User: The target is acetolactate synthase from Azorhizobium: MSDHAQVPAGAHYRLVVEAAADANVLLRLLEPFVIHDVLPHRIDVAHANDALQVELEITAAPEIADRLESRLRAMVPVFDVAMACLRPAPVLTAA
The starting antibody Fv, with its H: and L: chains each numbered sequentially, is: VH: QVQLQESGPGLVKPSETLSLTCTVSGGSDENGPYLVTWIRQSPGKGLEWIGHIHTDGYKRYNPSLKSRLTISIDTSKTQFSLKLSSVTAADTAIYYCVRTGRGIRGDIWGQGTMVTVSS VL: DIQMTQSPSSLSASVGDRVTITCQASQDIRYLLNWYQQKPGKAPKLLIYDATNLQTGVPSRFSGSGSGTDFTFTISSLQPEDIATYFCQHRYRGLRAFGGGTKVEIK

Modelled complex:
């Protein structure tokens, strides 16, 4: 079995973060992802109406995704966070 | 238990400044960062978001009101001010302050205060 | 600006009926849409956040669905205490706006 066959499965989430329009906020928003070793597949940023809207797509175990949402929601520059599970974790099938 | 109360004059003359205060009180777990939102409701425009302010001072305004609007927070972080200058009859509404949770899902609404703009 | 078109503006239904209210945004707002209930003389109350999530303490007969531009709010079995006006509200890209409301009455 290759190491790729044993990689833990995760669910696909989209997080949408509404935050203050401040130059350093984008860097700060990425800190929880570094801590949990989660590399987003896609990051979209919109600066409009005195706010940043940051959309992140990730694959993570449900408990990690919950921790990320909670950490982001507690950050001072963050006004709100929404999280949706786009796809559940794939079922690993023995061969 | 967190409670919000709006206060201010119920009658304001046209061209003057509408000034309201929202006082936030309650238990100690609400002392963390949160957002206070001002919303108004009138027969002509229904519910309208005015703006909001974070307890650390970050704020945003409805673009349609921004040129006349100031929202602020006091040093104790328990009183939130709304000032709307150059008012007209169109600003007659019930004004609500709302705590919108950043770590608390759901809104806590004040009772609302009626403001009438009339000569 | 994102315009919210809510339909119908009013409706009348019998106890036990399924009630459906729609909200259409003028552009894609993802799933960033809330539903509020306002009973006469009271402040609005959040029922559903981010399109589909039921707020704590809200009865399960209330539900929401949709994403993008088209959103639906449903009461599966109307009860007498559900007489109220219902509003959708978006929170997309630093803006907030409410729909025009739907007044729900019992026949």
């Amino acid at each position: 079995m290759s190491d790729h066959a044993q990689v833990p499965a995760g669910a696909h989430y989209r997080l949408v973060v509404e935050a203050a329009a401040d130059a350093n906020v984008l860097l700060r928003l990425l800190e929880p992802f570094v801590i949990h070793d989660v590399l987003p597949h896609r990051i979209d940023v919109a600066h409009a109406n005195d706010a940043l809207q940051v959309e992140l797509e990730i694959t993570a175990a449900p408990e990690i995704a919950d921790r990320l949402e909670s950490r982001l929601r507690a950050m001072v520059p963050v006004f709100d966070v929404a999280m949706a599970c786009l796809r559940p974790a794939p079922v690993l099938t023995a061969a | 238990q967190v409670q919000l109360q709006e206060s201010g004059p119920g009658l304001v003359k046209p061209s003057e400044t509408l000034s309201l205060t929202c006082t936030v009180s309650g238990g100690s777990d609400e002392n963390g960062p949160y957002l206070v939102t001002w919303i108004r409701q009138s027969p002509g425009k229904g519910l309208e978001w005015i703006g909001h302010i974070h307890t650390d001072g970050y704020k945003r305004y409805n673009p349609s009101l921004k040129s006349r609007l100031t929202i602020s927070i006091d040093t104790s972080k328990t009183q939130f001010s709304l000032k709307l200058s150059s008012v007209t009859a169109a600003d007659t509404a019930i004004y609500y302050c709302v705590r919108t949770g950043r770590g608390i899902r759901g809104d806590i609404w004040g009772q609302g205060t009626m403001v009438t703009v009339s000569s | 600006d994102i315009q919210m078109t809510q339909s119908p503006s009013s409706l009348s239904a019998s106890v036990g009926d399924r009630v459906t209210i729609t909200c259409q945004a003028s552009q894609d707002i993802r799933y960033l849409l809330n539903w509020y209930q306002q009973k006469p003389g009271k402040a609005p109350k959040l029922l559903i956040y981010d399109a589909t999530n039921l707020q704590t303490g809200v009865p399960s007969r209330f539900s929401g669905s949709g994403s993008g531009t088209d959103f639906t709010f449903t009461i599966s079995s109307l009860q007498p205490e559900d007489i109220a006006t219902y509003f959708c509200q978006h929170r997309y890209r630093g803006l907030r706006a409410f729909g025009g409301g739907t007044k729900v009455e019992i026949k």

Model: All structures and binding changes discussed here come from computational predictions, not laboratory measurements.

User: What does H:R105K do? This CDR-H3 arginine forms a salt bridge with target D80 but also lies near target R73.

Model: It is predicted to be neutral, so the parent stays. Lysine makes no steady target contact, while H:R102 gains one with R73. Losing the bridge may be offset by less repulsion from R73.

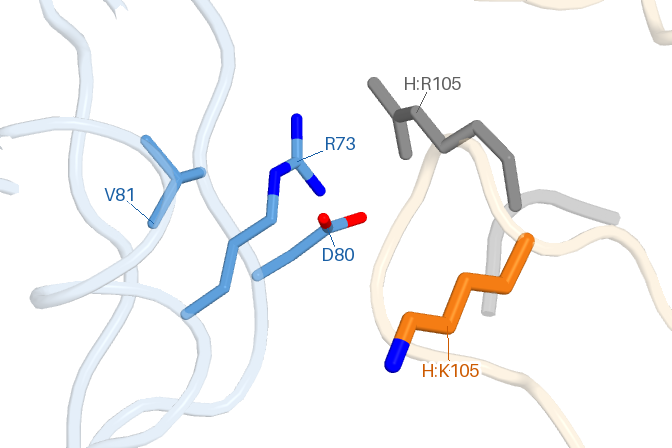
H:R105K near target R73, D80 and V81, with the old side chain gray, the new one orange and target residues blue. Dashes in these pictures mark polar contacts in a single prediction; the text goes by what most predictions agree on, which may be fewer bonds.

User: What about L:L32Q/L:D50W? L:L32 in CDR-L1 rests against target V16, and L:D50 in CDR-L2 against target A82.

Model: This mutant comes out far behind in the prediction and is dropped. With no reliable pose, its contacts are unknown. Glutamine may suit the nonpolar V16 poorly, or tryptophan may crowd A82.

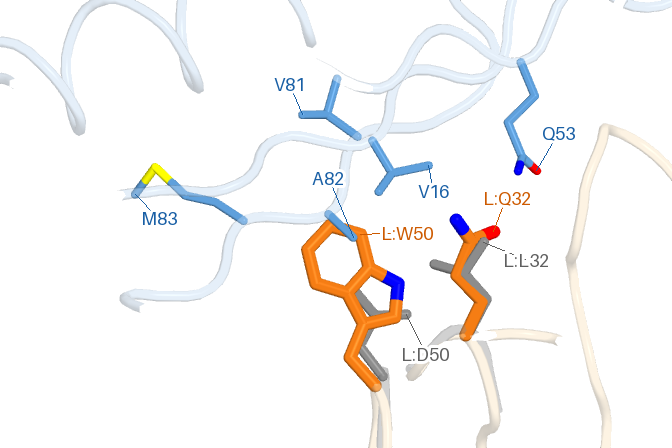
L:L32Q/L:D50W overlaid on the parent's pose, near target V16, Q53 and A82.

User: And H:L35I/L:Y92L? H:L35 in CDR-H1 touches target F79, and L:Y92 in CDR-L3 touches target Q53.

Model: Predicted affinity is much lower, and the parent is kept. The complex cannot be modelled with confidence. Isoleucine's different branching could spoil the fit at F79, or leucine could be a poor replacement for a flat ring against Q53.

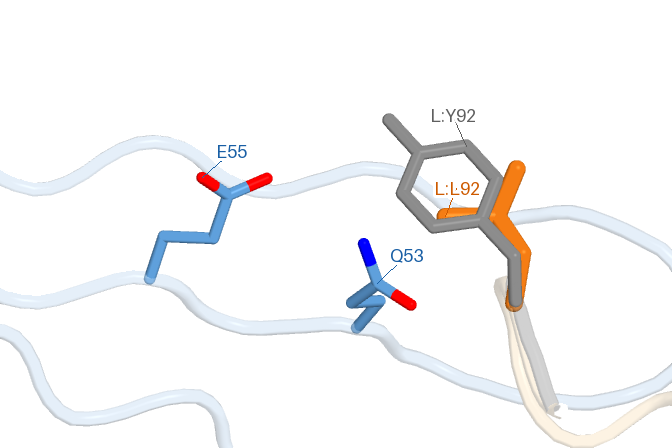
L:Y92L overlaid on the parent's pose, near target Q53 and E55.

User: How does L:R91Y/L:R96T fare? These CDR-L3 arginines form salt bridges with target D80 and E18, respectively.

Model: It ranks far worse and is set aside. No dependable pose emerges. Both positive charges facing these acidic strand residues are removed, which is a plausible cause, though their separate roles are unresolved.

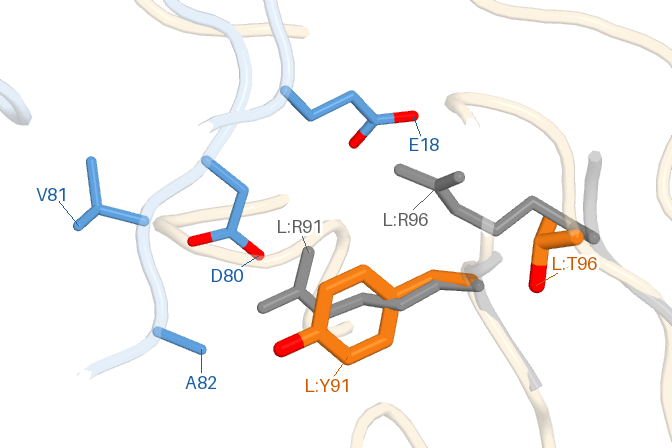
L:R91Y/L:R96T overlaid on the parent's pose, near target E18 and D80.

User: What happens with H:Y58K/L:L95I? H:Y58 in CDR-H2 lies against target A20, P77 and F79 and hydrogen-bonds to D22. L:L95 in CDR-L3 touches target N49.

Model: The mutant ranks about level with the parent, which stays. Lysine only grazes A20, D22 and F79, isoleucine keeps the N49 contact, and H:R60 now reaches N49 too. The tyrosine's contacts appear dispensable in this combination.

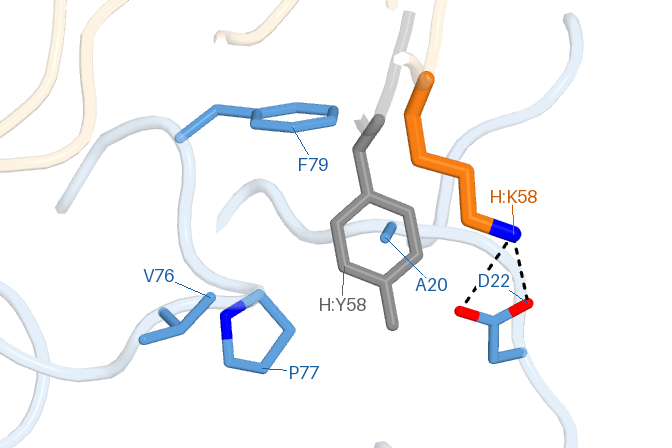
H:Y58K near target A20, D22, P77 and F79.

User: What about H:R105W, replacing the arginine that pairs with target D80 beside R73?

Model: It is predicted to be strongly deleterious and is not kept. Its pose is uncertain. Since lysine loses the bridge without penalty, the likelier problem is the bulky ring or the loss of positive charge altogether.

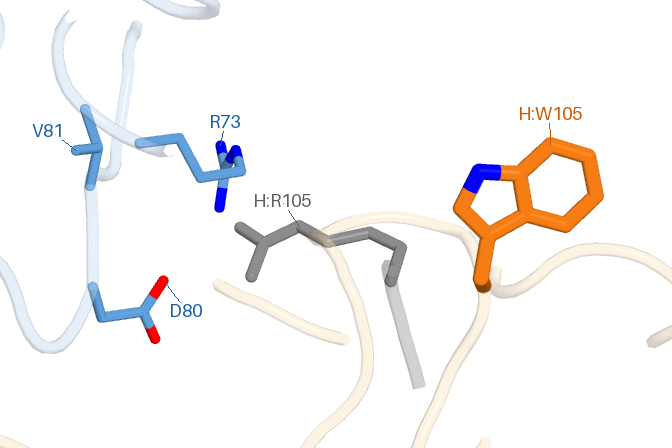
H:R105W overlaid on the parent's pose, near target R73, D80 and V81.

User: And H:R102Q/H:G103Q in CDR-H3? H:R102 hydrogen-bonds to the backbone of target M75, V76 and V78 and leans on V76, while H:G103 just brushes target R73.

Model: This pair comes out ahead in the prediction and becomes the parent. H:Q102 hydrogen-bonds to the backbone of R73, M75 and V78, and H:Q103 has no persistent contact. A neutral amide may satisfy that backbone without bringing positive charge near R73, although H:Q103 could also contribute by shaping the loop.

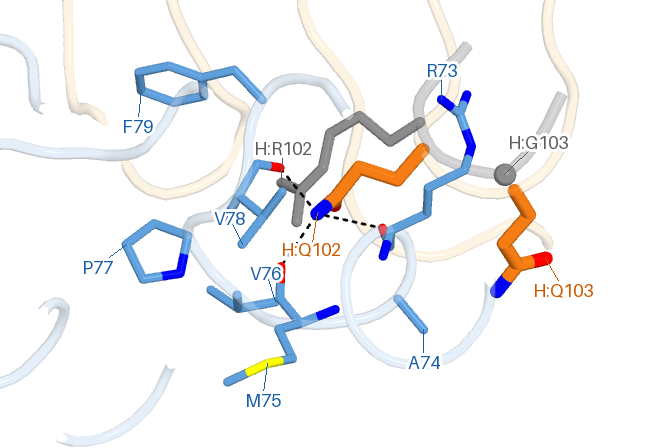
H:R102Q/H:G103Q near target R73, M75, V76 and V78.

User: What does L:Y31F do? This CDR-L1 tyrosine covers target V16, A82, M83 and A84 and hydrogen-bonds to the backbone of R14 and A82.

Model: It is expected to enhance affinity and is carried forward. Phenylalanine gives up the hydrogen bonds but sits against R14, V16, A82, M83 and A84. Elsewhere, L:R91 loses a salt bridge it makes to target E18 in the previous parent. This largely nonpolar strand surface probably favors a plain ring, with no hydroxyl to strip of water.

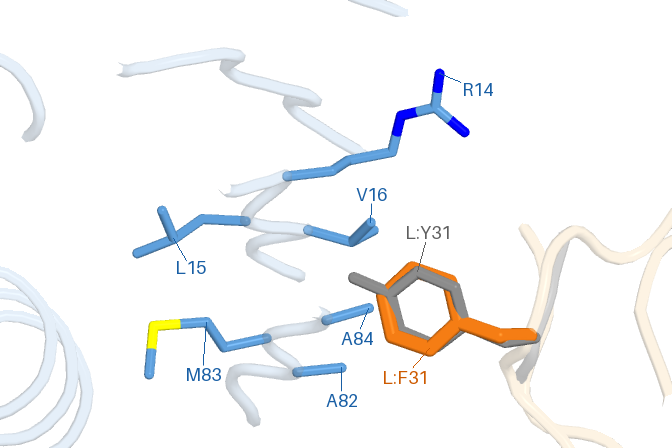
L:Y31F near target R14, V16, A82, M83 and A84.

User: How about H:Y58I/H:R60I in CDR-H2? H:Y58 contacts target A20, P77 and F79 and hydrogen-bonds to D22. H:R60 touches target D50, A51 and F79 and forms a salt bridge with E18.

Model: Predicted affinity is essentially unchanged, so the parent remains. H:I58 touches A20 and F79, and H:I60 touches A51 and F79. H:H54 gains a hydrogen bond to the target V76 backbone, and L:R91 bridges to E18 again. These gains and the retained nonpolar packing may balance the lost polar contacts.

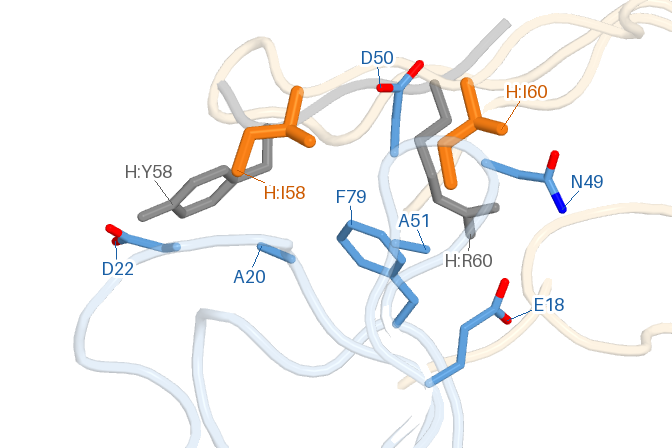
H:Y58I/H:R60I near target E18, A20, D22, A51 and F79.

User: And H:D56F/L:R30F? H:D56 in CDR-H2 touches target V76. L:R30 in CDR-L1 forms a salt bridge with target E55, close to the positive R14.

Model: The mutant ranks worse and is dropped. H:F56 still touches V76, L:F30 lies against E55, and H:H54 gains the V76 backbone hydrogen bond. Trading the E55 salt bridge for a nonpolar ring may be the cost, but neither substitution is tested alone.

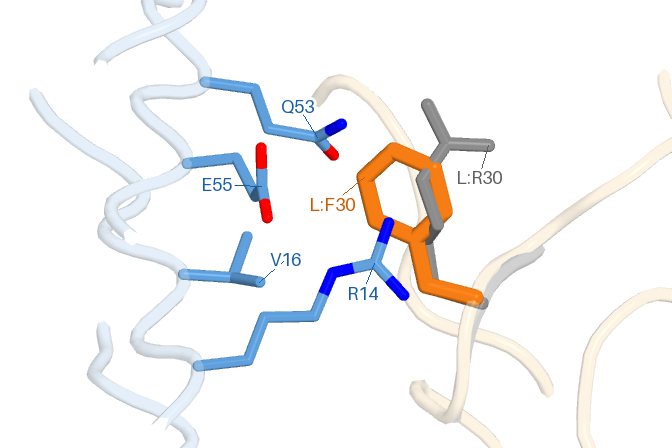
L:R30F near target R14, Q53 and E55.

User: What about L:L32A/L:D50T, at the positions touching target V16 and A82?

Model: It is expected to reduce affinity sharply, and the parent stands. The prediction settles on no trustworthy pose. Alanine may leave a gap over V16, or the aspartate may matter more than its one contact suggests. With the earlier Q/W pair, this points to a need for at least one original residue.

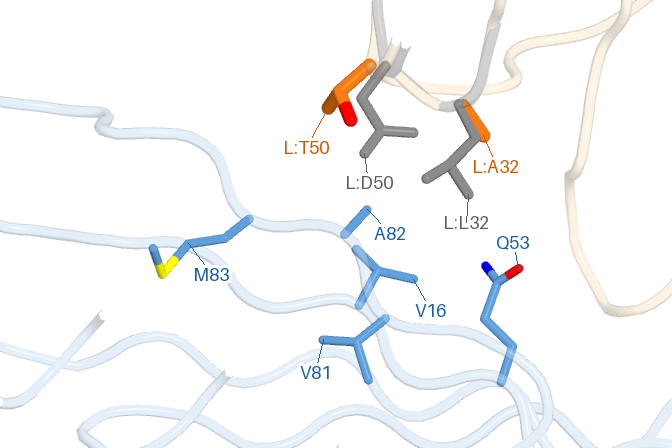
L:L32A/L:D50T overlaid on the parent's pose, near target V16, Q53 and A82.

User: What does H:P33N do? This CDR-H1 proline rests on target V76.

Model: It makes little difference in the prediction and is not adopted. Asparagine only skims V76, and H:H54 loses contact with target F79. Neither contact seems to contribute much.

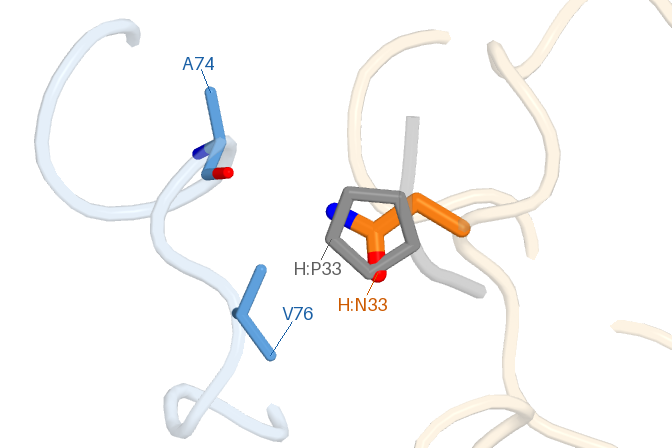
H:P33N near target A74 and V76.

User: How does L:F31I/L:G94Y fare? L:F31 covers target R14, V16, A82, M83 and A84, while L:G94 in CDR-L3 lightly touches target E18, N49 and A51.

Model: It falls far behind in the prediction and is discarded. Isoleucine loses V16. Tyrosine contacts E18, A48, N49, A51 and Q53, hydrogen-bonding to the backbone of the last two. The heavy-chain contacts also shift: H:L35 leaves target F79, H:Y58 trades A20 and D22 for E18 and A51, and H:R60 bonds to the N49 backbone. The added bulk may displace better packing, and losing the ring at L:31 may add to the cost.

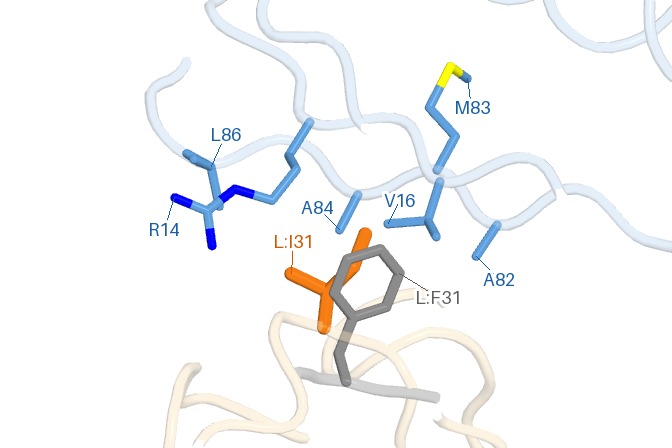
L:F31I near target R14, V16, A82, M83 and A84.

User: And H:R105Q/L:F31D? In this parent, H:R105 bridges to target E69 and D80 and hydrogen-bonds to the V81 backbone, still near R73. L:F31 covers the patch around target V16 and A82.

Model: Predicted affinity drops steeply, so the parent is retained. The antibody adopts a different pose, in which H:Q105 has no steady contact and L:D31 pairs with R73. A charge probably suits the nonpolar patch poorly, though losing the arginine could matter too.

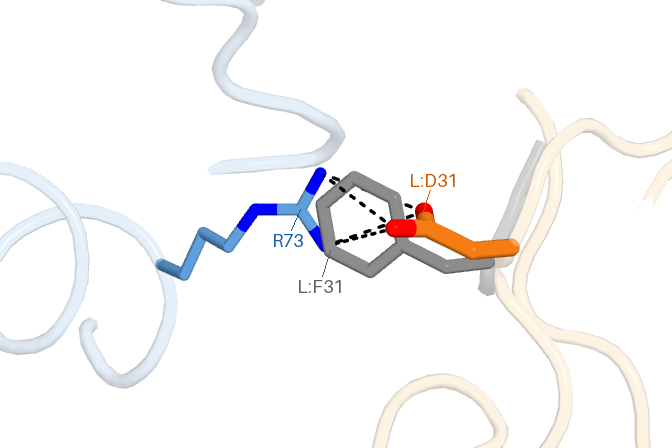
L:F31D near target R73, with the parent overlaid on the mutant's pose.

User: What about H:R60L/L:R91K? H:R60 bridges to target E18 and touches D50, A51 and F79. L:R91 bridges to target D80.

Model: The pair is predicted to be beneficial and becomes the parent. Leucine gives up E18 but keeps D50, A51 and F79, while lysine preserves the D80 bridge. H:H52 now touches F79, and H:H54 hydrogen-bonds to the target V76 backbone. Leucine may improve packing around F79 while L:R96 still pairs with E18. Isoleucine at H:60 is neutral in another combination, however, so the gain cannot be assigned to either substitution.

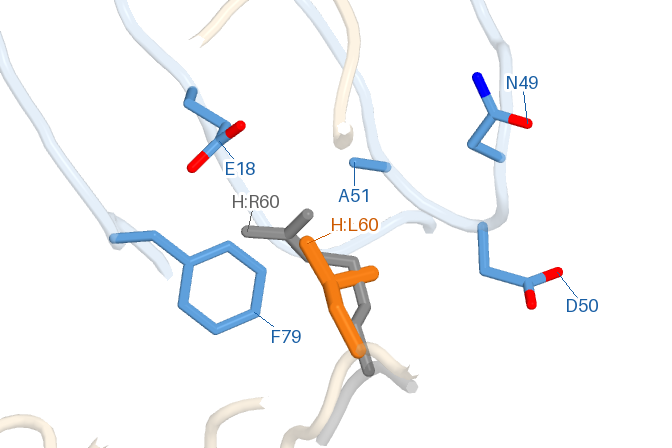
H:R60L near target E18, D50, A51 and F79.

User: Which design is best overall?

Model: The one carrying H:R60L/H:R102Q/H:G103Q/L:Y31F/L:R91K ranks far better than the start, with a confidently predicted interface. Its sequence is: VH: QVQLQESGPGLVKPSETLSLTCTVSGGSDENGPYLVTWIRQSPGKGLEWIGHIHTDGYKLYNPSLKSRLTISIDTSKTQFSLKLSSVTAADTAIYYCVRTGQQIRGDIWGQGTMVTVSS VL: DIQMTQSPSSLSASVGDRVTITCQASQDIRFLLNWYQQKPGKAPKLLIYDATNLQTGVPSRFSGSGSGTDFTFTISSLQPEDIATYFCQHKYRGLRAFGGGTKVEIK

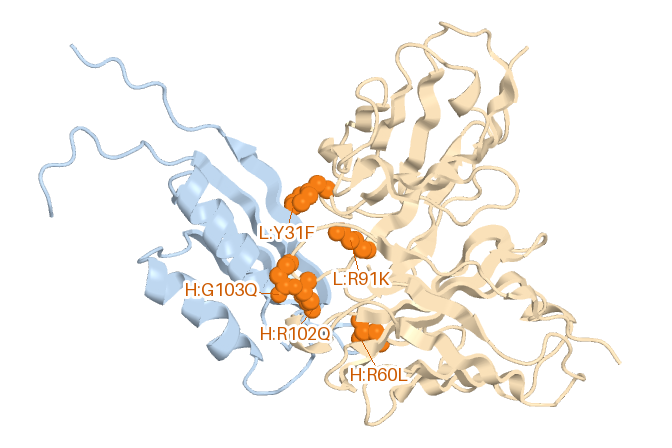
The final complex, with the target pale blue, the antibody pale orange and the side chains that differ from the start as orange spheres.

User: What does this target want from a binder?

Model: The predictions favor nonpolar cover on two patches. Target V16 and A82 through A84 suit phenylalanine at L:31, the only gain traced to a single substitution, with L:L32 and L:D50 kept alongside. Target F79 is met by H:L35, H:H52, H:Y58 and H:L60, and H:58 tolerates some variation.

They also favor positive partners for the target's acidic residues: L:K91 for D80, L:R96 for E18 and L:R30 for E55. Near target R73, the glutamine pair at H:102 and H:103 is preferred, although neither makes a steady contact in the final model. H:105 accepts arginine or, in the starting design, lysine.

The predictions disfavor tryptophan at H:105. Evidence from paired substitutions also argues against charge or a nonaromatic residue at L:31, bulk at L:94, removing both charges at L:91 and L:96, and replacing L:L32 with L:D50 or H:L35 with L:Y92 in the combinations tried. Extra contacts alone do not ensure higher predicted affinity, especially when they disturb existing packing.